# Sequence variants of an antibody Fv at the Phe58 surface of a carrier domain

## The chemical problem

The target is a carrier domain-containing protein from the Terrabacteria group. The surface addressed here is mixed in character. A phenylalanine and two leucines offer a greasy patch, but a glutamate, an arginine, two lysines and several small polar residues lie around it. A binder has to cover the hydrophobic part while answering charges of both signs, and a side chain that suits one feature may sit badly beside another.

The binder is an antibody Fv, with a heavy chain (HC) and a light chain (LC). Residues are numbered sequentially along each chain as shown, not by an antibody scheme.

Target sequence: MTTINEDVFKIVAQVAKKKSEDLNLETRLAEDLMLKSMSKIELAALLENKFNITISNFEIRLPKNIKEIIELVQSKIK

Starting Fv (HC and LC): VH: EVQLQQSGAELVRPGALVKLSCKASGFSITDRVMHWVKQRPEQGLEWIGWIYLPMDATIYDPRFRGKASITADTSSNTAYLQLSSLTSEDAAVYYCATTDTQTGSRIDYWGQGTTLTVSA VL: DIQMTQSPSSLFASLGGKVTITCKASQDIEKELAWFQHKPGKGPRLLIHYASTLQPGIPSRFSGSGSGRDYSFSISNLEPEDIATYYCLQYEDGYTFGGGTKLEIK

The two are predicted to dock like this:
């Protein structure tokens, strides 16, 4: 059993081609990970599949760091 | 079928406050992003900000912080733009517009515009 | 903060002719650029999104192209109803309009 935080870190690490232990809540998607629109679309798809939620292309662009991705995921889980 | 009907022209005094409305039909404002855009003849189109109710989020261009306030009323399916401390610089046509988050981030439909005149 | 530089600011052209308008972004916007037609008294109309994709119902004499920072919009076989102001809009990060191009037809 993994936490939401652990699962999000693994997914972001996969998309960014980084190690999950190198990430933290304040890691910025654009400035630190260089994620562009194509990578954010992939990120949304992986999060949707893992958590059985829906994240639009507009919504995945709103988070600026990993904490905000976790908050987005938590807002979709009900 | 997507339609945005804006409130009528306004004539206001400097220093006053005005609230412009944008009634949506053909969709619920809980399903789309609602934008506001300002147009002065020599300045072109200026994006003011958006409201996105599913995430309880409102974002403004820095030039409009302290000037503009965007709100919405889901029961009337209406978005609002409030402008405070009006000056001649605020005289413009104001448009509401929308983004279907299912298709991306682009603005796709626009209201007809509301003309704001600020009398000296 | 992405700036958009649209050129030219105004154009005069002949019926049946062709015009080209450009927009340059301050950074790569990954083709997330739209073109709008705006006539007085009406709201803008979306013509093209994702740099080159025509909206349904828009005539094929309107076209767009470009990538990275550099984008173009063209109208061929100009008609009287094409008298309008045209804007680009980047939507890759936030929303930024170009300065607009006023098209007049002689």
């Amino acid at each position: 059993m993994t936490t939401i935080n652990e699962d999000v870190f693994k997914i972001v690490a996969q998309v960014a081609k980084k190690k999950s232990e190198d990430l933290n809540l304040e890691t910025r998607l654009a400035e630190d990970l260089m994620l562009k629109s194509m990578s954010k679309i992939e990120l949304a798809a992986l999060l949707e599949n893992k958590f059985n939620i829906t994240i639009s292309n507009f919504e995945i662009r709103l988070p600026k760091n990993i904490k905000e991705i976790i908050e987005l995921v938590q807002s979709k889980i009900k | 079928e997507v339609q945005l009907q804006q409130s009528g022209a306004e004539l206001v005094r400097p220093g006053a406050l005005v609230k412009l409305s944008c009634k949506a039909s053909g969709f619920s404002i809980t399903d789309r992003v609602m934008h506001w855009v300002k147009q002065r003849p020599e300045q072109g189109l200026e994006w003011i900000g958006w409201i996105y109710l599913p995430m309880d989020a409102t974002i403004y261009d820095p030039r409009f912080r302290g000037k503009a306030s965007i709100t919405a009323d889901t029961s009337s399916n209406t978005a609002y733009l409030q402008l405070s401390s009006l000056t001649s610089e605020d005289a413009a046509v104001y448009y509401c517009a929308t983004t279907d988050t299912q298709t991306g981030s682009r603005i796709d439909y626009w209201g007809q515009g509301t003309t704001l005149t600020v009398s000296a | 903060d992405i700036q958009m530089t649209q050129s030219p600011s105004s154009l005069f052209a002949s019926l049946g002719g062709k015009v080209t308008i450009t927009c340059k972004a301050s950074q790569d916007i990954e083709k997330e650029l739209a073109w709008f037609q705006h006539k007085p008294g009406k709201g803008p109309r979306l013509l093209i999104h994702y740099a080159s994709t025509l909206q349904p119902g828009i005539p094929s004499r309107f076209s767009g192209s470009g990538s990275g920072r550099d984008y173009s919009f063209s109208i061929s076989n100009l008609e009287p109803e094409d008298i309008a102001t045209y804007y680009c809009l980047q939507y890759e990060d936030g929303y930024t309009f170009g300065g607009g191009t006023k098209l007049e037809i002689k």

Every structure and every effect described below comes from a prediction model, and no experiment has tested any of them.

In the starting design, the heavy chain covers the hydrophobic patch. HC Val33, Trp50, Tyr52 and Thr101 all contact target Phe58. Trp50 also reaches target Leu62, and Met55 rests against target Glu59, Leu62 and Leu72. Tyr52 adds a hydrogen bond to target Glu59. The light chain handles the polar side: LC Glu30 contacts target Lys36 and Ser37, while LC Glu32 and Glu92 engage target Ser37 and Arg61. This design is the first parent, and each variant is compared with the parent current at that point.

## HC p.Tyr52Asp + p.Thr101Ala

Tyr52 lies in CDR-H2, where its side chain contacts target Phe58 and Glu59 and hydrogen-bonds to Glu59. Thr101, in CDR-H3, also lies against Phe58. This variant replaces the tyrosine with a short acid and the threonine with alanine.

Predicted affinity is far lower, and the parent is retained. The model does not settle on a reliable placement, so no new contacts can be read. A likely factor is that aspartate lacks the aromatic surface of tyrosine and brings negative charge close to Glu59, although the change at Thr101 may contribute.

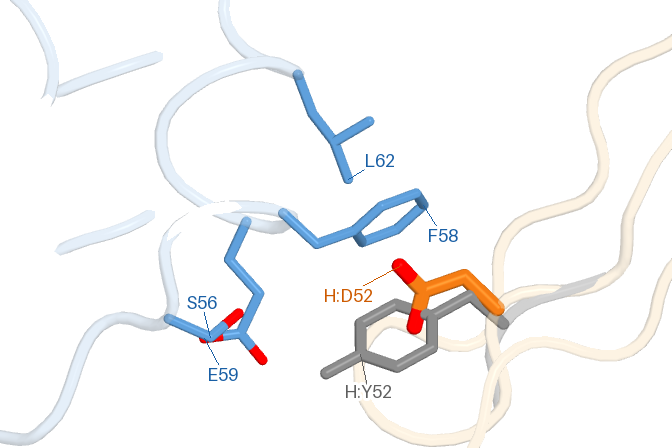
HC p.Tyr52Asp laid onto the parent's pose, with the old side chain in gray, the new one in orange and target residues Ser56, Phe58, Glu59 and Leu62 in blue. Each close-up shows one of several predicted models, with close polar atoms joined by dashes; the text follows the consensus of the predictions, so the two can differ.

## HC p.Tyr52Lys + LC p.Tyr95Val

The same tyrosine, with its Phe58 and Glu59 contacts, is now replaced by lysine. In CDR-L3, LC Tyr95, which only grazes target Phe58, becomes valine.

The variant ranks far lower than the parent, which stays in place. Again the predicted complex is too uncertain for its contacts to be interpreted. Lysine has a charge opposite to that of Glu59, yet this does not rescue the pair of replacements. Loss of aromatic surface at both positions is a plausible reason, but the two effects cannot be separated.

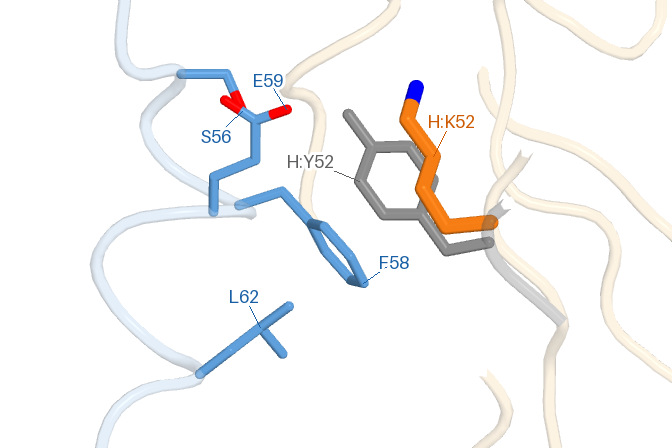
HC p.Tyr52Lys laid onto the parent's pose, near target residues Ser56, Phe58, Glu59 and Leu62.

## LC p.Glu32Asp + p.Glu92Gln

Both positions face the polar side of the site. Glu32, in CDR-L1, hydrogen-bonds to target Ser37 and forms a salt bridge with target Arg61. Glu92, in CDR-L3, hydrogen-bonds to Ser37, and its backbone hydrogen-bonds to Arg61. The first replacement shortens an acid; the second removes a charge while keeping a polar side chain of similar size.

Predicted affinity is higher, and this double variant becomes the parent. Asp32 keeps the salt bridge with Arg61 but not the hydrogen bond to Ser37. Gln92 hydrogen-bonds to Arg61, and the unchanged LC Asp93 gains a salt bridge with target Lys64. That added charge pairing may help to explain the gain, which cannot be assigned to either replacement alone.

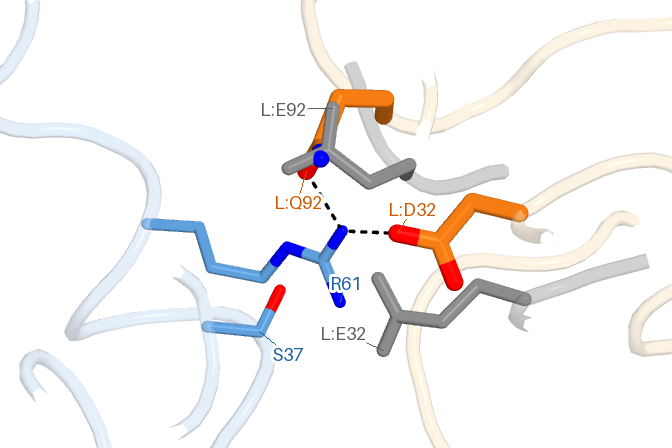
LC p.Glu32Asp and p.Glu92Gln beside target residues Ser37 and Arg61.

## HC p.Ser105Leu

Ser105 sits in CDR-H3 and makes only slight contact with target Phe58 and Arg61. Leucine is larger and hydrophobic, and here it is the only change.

The variant ranks far lower, so the parent does not change. Leu105 nevertheless makes fuller contact with both Phe58 and Arg61. The listed contacts therefore do not explain the loss; they show only that more contact at this position need not mean a better predicted complex.

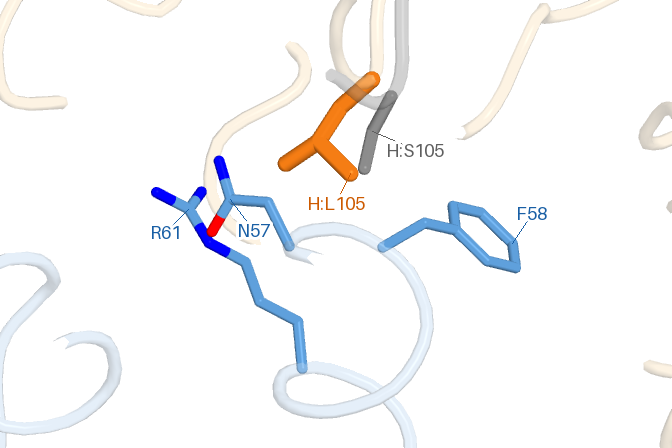
HC p.Ser105Leu near target residues Asn57, Phe58 and Arg61.

## HC p.Tyr52Leu + p.Ser105Lys

Tyr52 still contacts Phe58 and Glu59, with its hydrogen bond to the latter, and Ser105 still lightly touches Phe58 and Arg61. Leucine now takes the first position and lysine the second.

Predicted affinity falls far below that of the parent, which is kept. No dependable arrangement emerges from the model. Leucine is hydrophobic but has neither an aromatic ring nor a hydroxyl, and Lys105 places positive charge in the neighborhood of Arg61. Either feature could contribute.

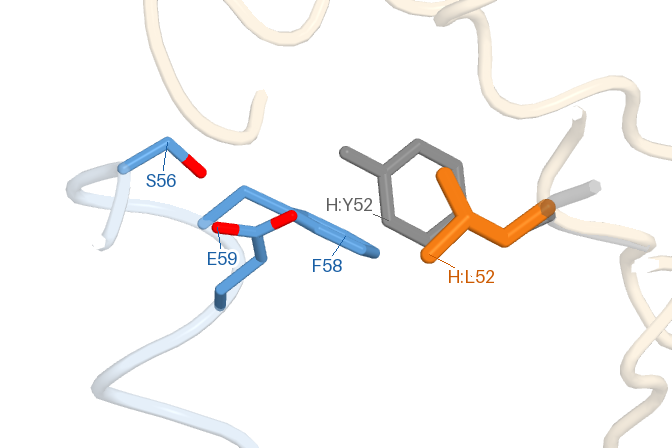
HC p.Tyr52Leu laid onto the parent's pose, near target residues Ser56, Phe58 and Glu59.

## HC p.Val33Ile + LC p.Asp32Glu

HC Val33, in CDR-H1, lies against target Phe58. LC Asp32 holds the salt bridge with target Arg61. The valine gains one carbon as isoleucine, and the aspartate returns to the longer glutamate of the starting design.

This variant ranks far lower and is not carried forward. Its interface is not predicted with enough confidence to compare contacts. The extra bulk of isoleucine may fit poorly against Phe58, but the light-chain replacement leaves that inference unproven.

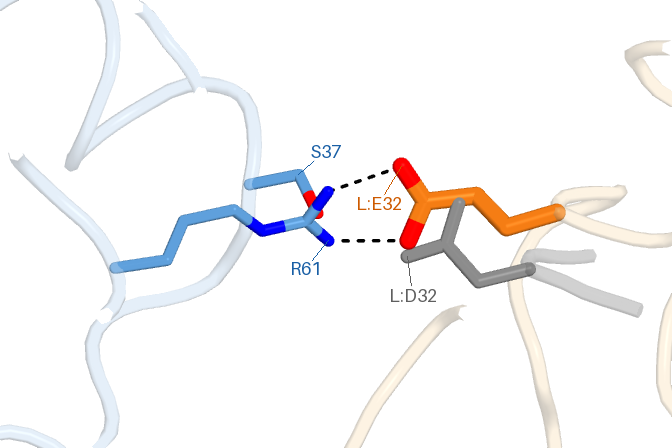
LC p.Asp32Glu near target residues Ser37 and Arg61.

## HC p.Tyr52Phe

This single replacement removes only the hydroxyl group of Tyr52. The parent residue contacts Phe58 and Glu59 and hydrogen-bonds to Glu59.

Predicted affinity is lower, and the parent stands. Phe52 still lies against both target residues, but the hydrogen bond is gone. Because the aromatic ring is preserved and nothing else changes, the loss of that polar interaction is the most direct explanation.

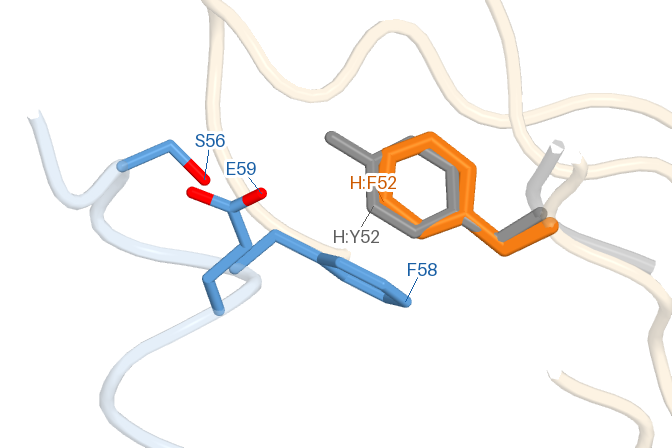
HC p.Tyr52Phe near target residues Ser56, Phe58 and Glu59.

## HC p.Ser105Tyr + LC p.Asp32Glu

Ser105 touches Phe58 and Arg61 only lightly, while LC Asp32 pairs with Arg61. The variant places a large aromatic residue at the first position and the longer acid at the second.

It ranks lower than the parent and is set aside. Tyr105 makes more substantial contact with Phe58 and Arg61, and Glu32 preserves the salt bridge. Nothing in these contacts accounts for the decline, and the cost cannot be divided between the two replacements.

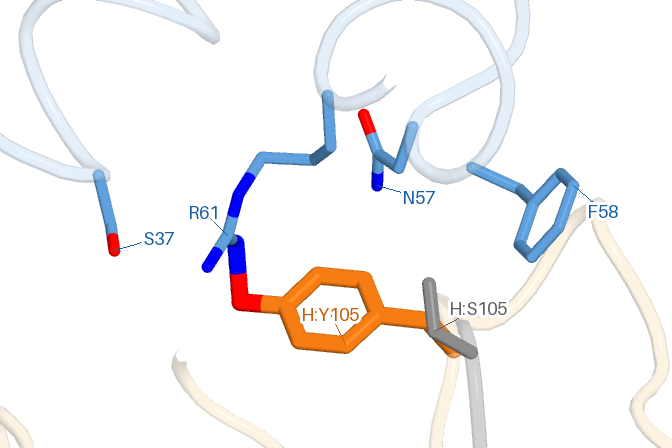
HC p.Ser105Tyr near target residues Ser37, Asn57, Phe58 and Arg61.

## HC p.Ser105Gly + LC p.Asp32Glu

Here the light-chain replacement is the same, but Ser105, with its slight contacts to Phe58 and Arg61, loses its side chain altogether. LC Asp32 again starts from its salt bridge with Arg61.

Predicted affinity is lower, leaving the parent as before. Gly105 still grazes Phe58 but no longer touches Arg61, whereas Glu32 retains its salt bridge. The small loss of contact at position 105 may matter, as may the flexibility that glycine allows, though Glu32 remains a possible contributor.

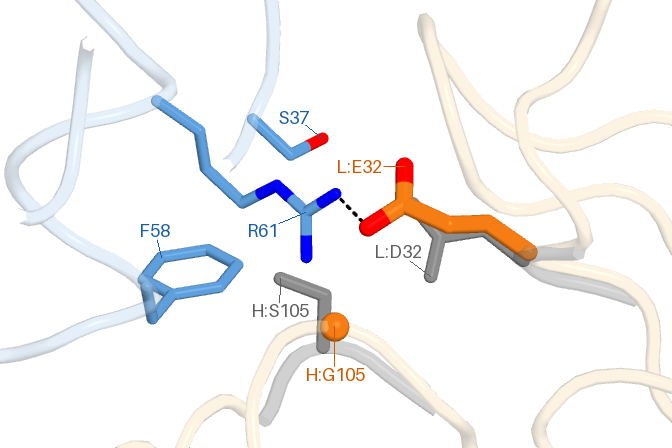
HC p.Ser105Gly and LC p.Asp32Glu near target residues Ser37, Phe58 and Arg61.

## HC p.Gln102Glu + p.Ser105Asp + LC p.Asp32Leu

Gln102, in CDR-H3, has no steady target contact in this parent. Ser105 lightly touches Phe58 and Arg61, and LC Asp32 supplies the salt bridge to Arg61. The triple variant adds acids at both heavy-chain positions and removes the light-chain acid.

The predicted ranking is far lower, and the parent holds. Asp105 contacts Phe58 and forms its own salt bridge with Arg61, while Leu32 merely grazes Ser37 and Arg61. Glu102 still lacks a steady contact. Moving the negative charge from the light chain to the heavy chain evidently does not compensate in this model, perhaps because uncharged Leu32 suits the polar surroundings poorly.

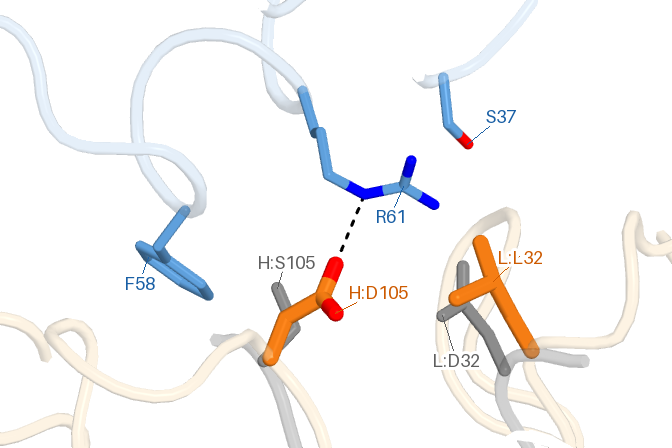
HC p.Ser105Asp and LC p.Asp32Leu near target residues Ser37, Phe58 and Arg61.

## HC p.Gln102Asp + LC p.Tyr91Phe

Gln102 again starts without a steady target contact. LC Tyr91, in CDR-L3, brushes target Arg61. The replacements introduce a shorter, charged side chain at the first position and remove a hydroxyl at the second.

The result is a far lower predicted affinity, with no change of parent. Asp102 has no steady contact either, and Phe91 touches Arg61 as lightly as tyrosine does. The contacts give no reason for so large a drop.

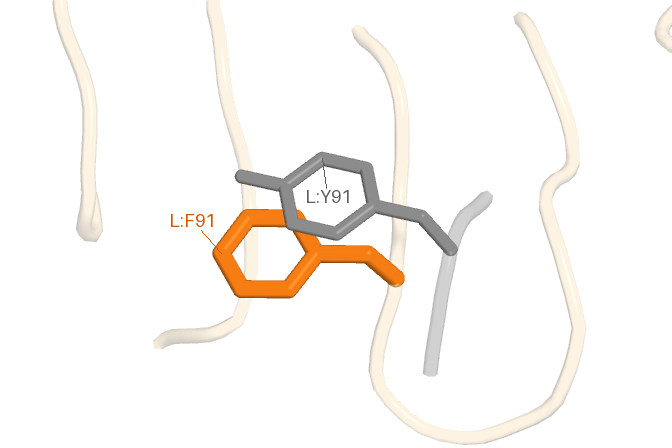
LC p.Tyr91Phe, with no target residue close enough to be drawn.

## HC p.Trp50Thr + LC p.Asp32Ala

HC Trp50, in CDR-H2, covers target Phe58 and Leu62. LC Asp32 makes the salt bridge with Arg61. Threonine and alanine are both much smaller than a tryptophan, and alanine cannot carry the acid's charge.

The variant ranks far lower, and the parent remains in use. The predicted binding arrangement is unreliable, so the replacements' own contacts are unknown. Losing a broad aromatic surface and a charge partner together is a reasonable explanation, but their shares are not resolved.

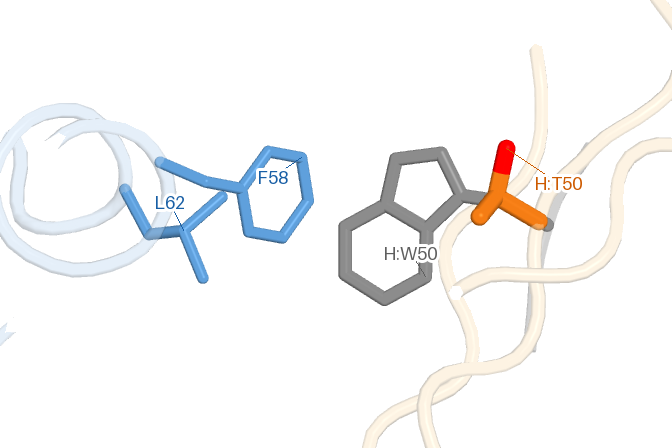
HC p.Trp50Thr laid onto the parent's pose, near target residues Phe58 and Leu62.

## HC p.Asp100Glu

Asp100 is a CDR-H3 residue without a steady target contact. Glutamate keeps its negative charge and adds one carbon to the side chain.

Predicted affinity is higher, and the Glu100 variant becomes the new parent. Glu100 itself still makes no steady contact. Nearby, however, the backbone of Thr101 gains a hydrogen bond with the backbone of target Phe58, and the backbone of Gln102 gains one to target Asn57. The benefit therefore looks indirect, perhaps through a small adjustment of the loop.

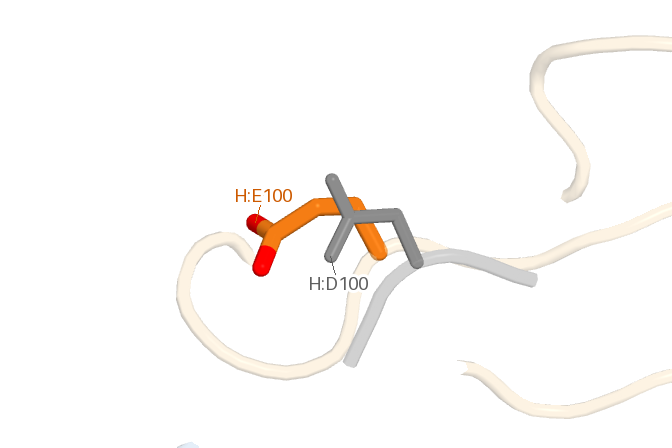
HC p.Asp100Glu, with no target residue close enough to be drawn.

## HC p.Thr99Ser + p.Ser105Leu

Thr99, also in CDR-H3, has no steady target contact, and Ser105 remains a light neighbor of Phe58 and Arg61. The variant trims the threonine to serine and tests leucine at position 105 again, now alongside Glu100.

It ranks lower, so the Glu100 parent is retained. Ser99 makes no steady contact, while Leu105 lies more fully against Phe58 and Arg61. As before, the added hydrophobic contact does not bring a predicted gain, and the contacts do not show why.

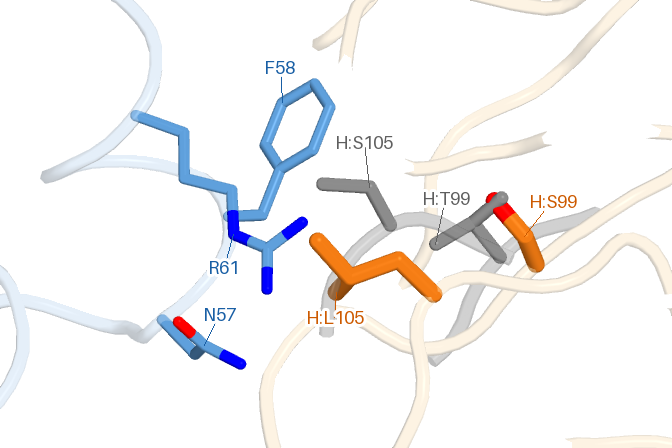
HC p.Thr99Ser and p.Ser105Leu near target residues Asn57, Phe58 and Arg61.

## HC p.Ser105Leu in the Glu100 parent

This variant isolates the leucine replacement in the current parent, where Ser105 has the same slight contacts with Phe58 and Arg61.

Predicted affinity is far lower, and the parent is unchanged. Leu105 again makes fuller contact with both target residues. The drop is larger than when Ser99 is also present, which hints that neighboring loop residues influence how leucine is tolerated, but the contacts do not reveal how.

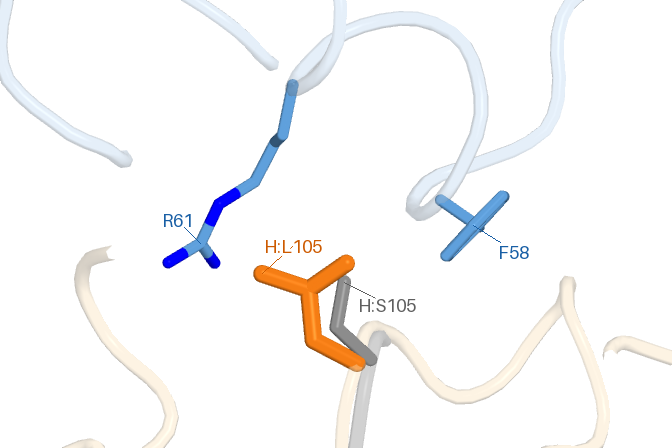
HC p.Ser105Leu near target residues Phe58 and Arg61.

## HC p.Gly104Arg + p.Ser105Leu + p.Arg106Thr

Three consecutive CDR-H3 residues change together. Gly104 grazes target Asn57 and Phe58, Ser105 lightly touches Phe58 and Arg61, and Arg106 has no steady contact. Arginine, leucine and threonine replace them in that order.

This variant ranks higher and becomes the parent. Leu105 now lies against Asn57, Phe58 and Arg61, while Arg104 and Thr106 make no steady contact. The side chain of Gln102 gains a hydrogen bond to the backbone of Asn57, and the backbone of LC Tyr91 gains one to Arg61; LC Gln92 loses its hydrogen bond to Arg61. Since leucine alone ranks far lower, the altered neighbors probably help the loop to accommodate it, but the contribution of each is unknown.

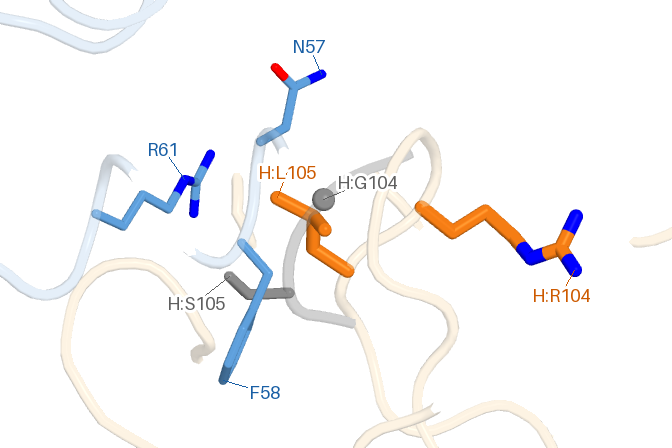
HC p.Gly104Arg and p.Ser105Leu near target residues Asn57, Phe58 and Arg61.

## HC p.Gln102Lys + LC p.Asp32Glu

In this parent, Gln102 hydrogen-bonds to Asn57 through its backbone, and its side chain hydrogen-bonds to the Asn57 backbone. LC Asp32 continues to pair with Arg61. Lysine replaces the glutamine, and glutamate replaces the aspartate.

Predicted affinity is lower, and the parent is kept. Lys102 only brushes Asn57, with both hydrogen bonds gone. Glu32 maintains the salt bridge, but the backbone hydrogen bond from LC Tyr91 to Arg61 disappears. The lost polar contacts fit the decline, although the paired replacements prevent a firm assignment.

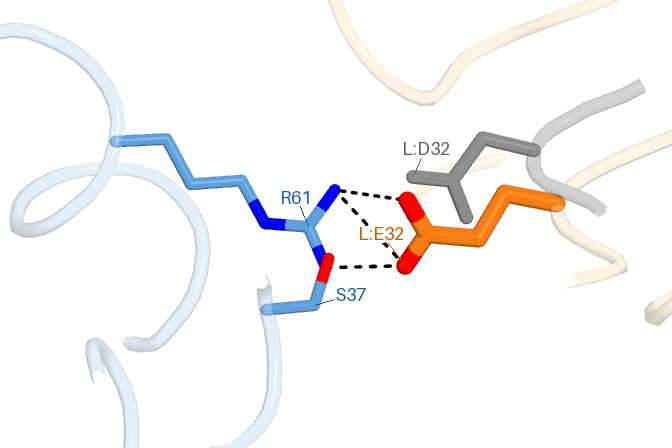
LC p.Asp32Glu near target residues Ser37 and Arg61.

## The highest-ranked design

The best design overall is the last parent: HC p.Asp100Glu + p.Gly104Arg + p.Ser105Leu + p.Arg106Thr with LC p.Glu32Asp + p.Glu92Gln. Its predicted affinity is far higher than that of the starting design, and its interface is predicted with confidence. Whether it binds in reality is unknown.

Final Fv (HC and LC): VH: EVQLQQSGAELVRPGALVKLSCKASGFSITDRVMHWVKQRPEQGLEWIGWIYLPMDATIYDPRFRGKASITADTSSNTAYLQLSSLTSEDAAVYYCATTETQTRLTIDYWGQGTTLTVSA VL: DIQMTQSPSSLFASLGGKVTITCKASQDIEKDLAWFQHKPGKGPRLLIHYASTLQPGIPSRFSGSGSGRDYSFSISNLEPEDIATYYCLQYQDGYTFGGGTKLEIK

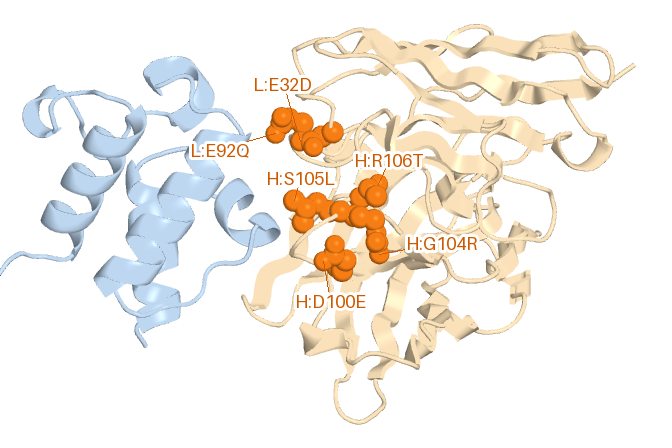
The whole final complex, with the target in pale blue, the binder in pale orange and the side chains that differ from the start as orange spheres.

## What this target wants from a binder

The predictions favor a heavy chain that covers target Phe58 with aromatic and hydrophobic side chains while still meeting the polar groups beside it. HC Tyr52 is the clearest case. All four replacements tried there rank lower, and phenylalanine, tested alone, indicates that both the ring and the hydroxyl are worth keeping. HC Trp50 and Val33 also appear best left alone, although each was tested only once and alongside a light-chain change. HC Met55 covers target Glu59, Leu62 and Leu72, but no replacement tests it.

In CDR-H3, context matters more than contact alone. Leucine at HC position 105 is favored only together with Arg104 and Thr106; on its own it ranks far lower in two different parents. Glutamate at position 100 is favored without touching the target. Glutamine at position 102 can hydrogen-bond to target Asn57, and variants with acids or lysine there all rank lower, always with other changes present.

On the light chain, the predictions favor a short acid at position 32 to pair with target Arg61. Leucine and alanine appear in variants that rank far lower, and glutamate, despite often keeping the salt bridge, never appears in an improved variant; none of these was tested alone. LC Asp28 and Asp93 pair with target Lys36 and Lys64 in the final model, and Glu30 contacts Lys36 and Ser37, so acids look suitable there, though no replacement tests them. Glutamine at position 92 arrives with Asp32, so its own value remains open.

The main things to avoid are stripping aromatic surface from the Phe58 patch, removing the acid that faces Arg61, and assuming that a bulkier side chain with more contacts will improve the predicted affinity.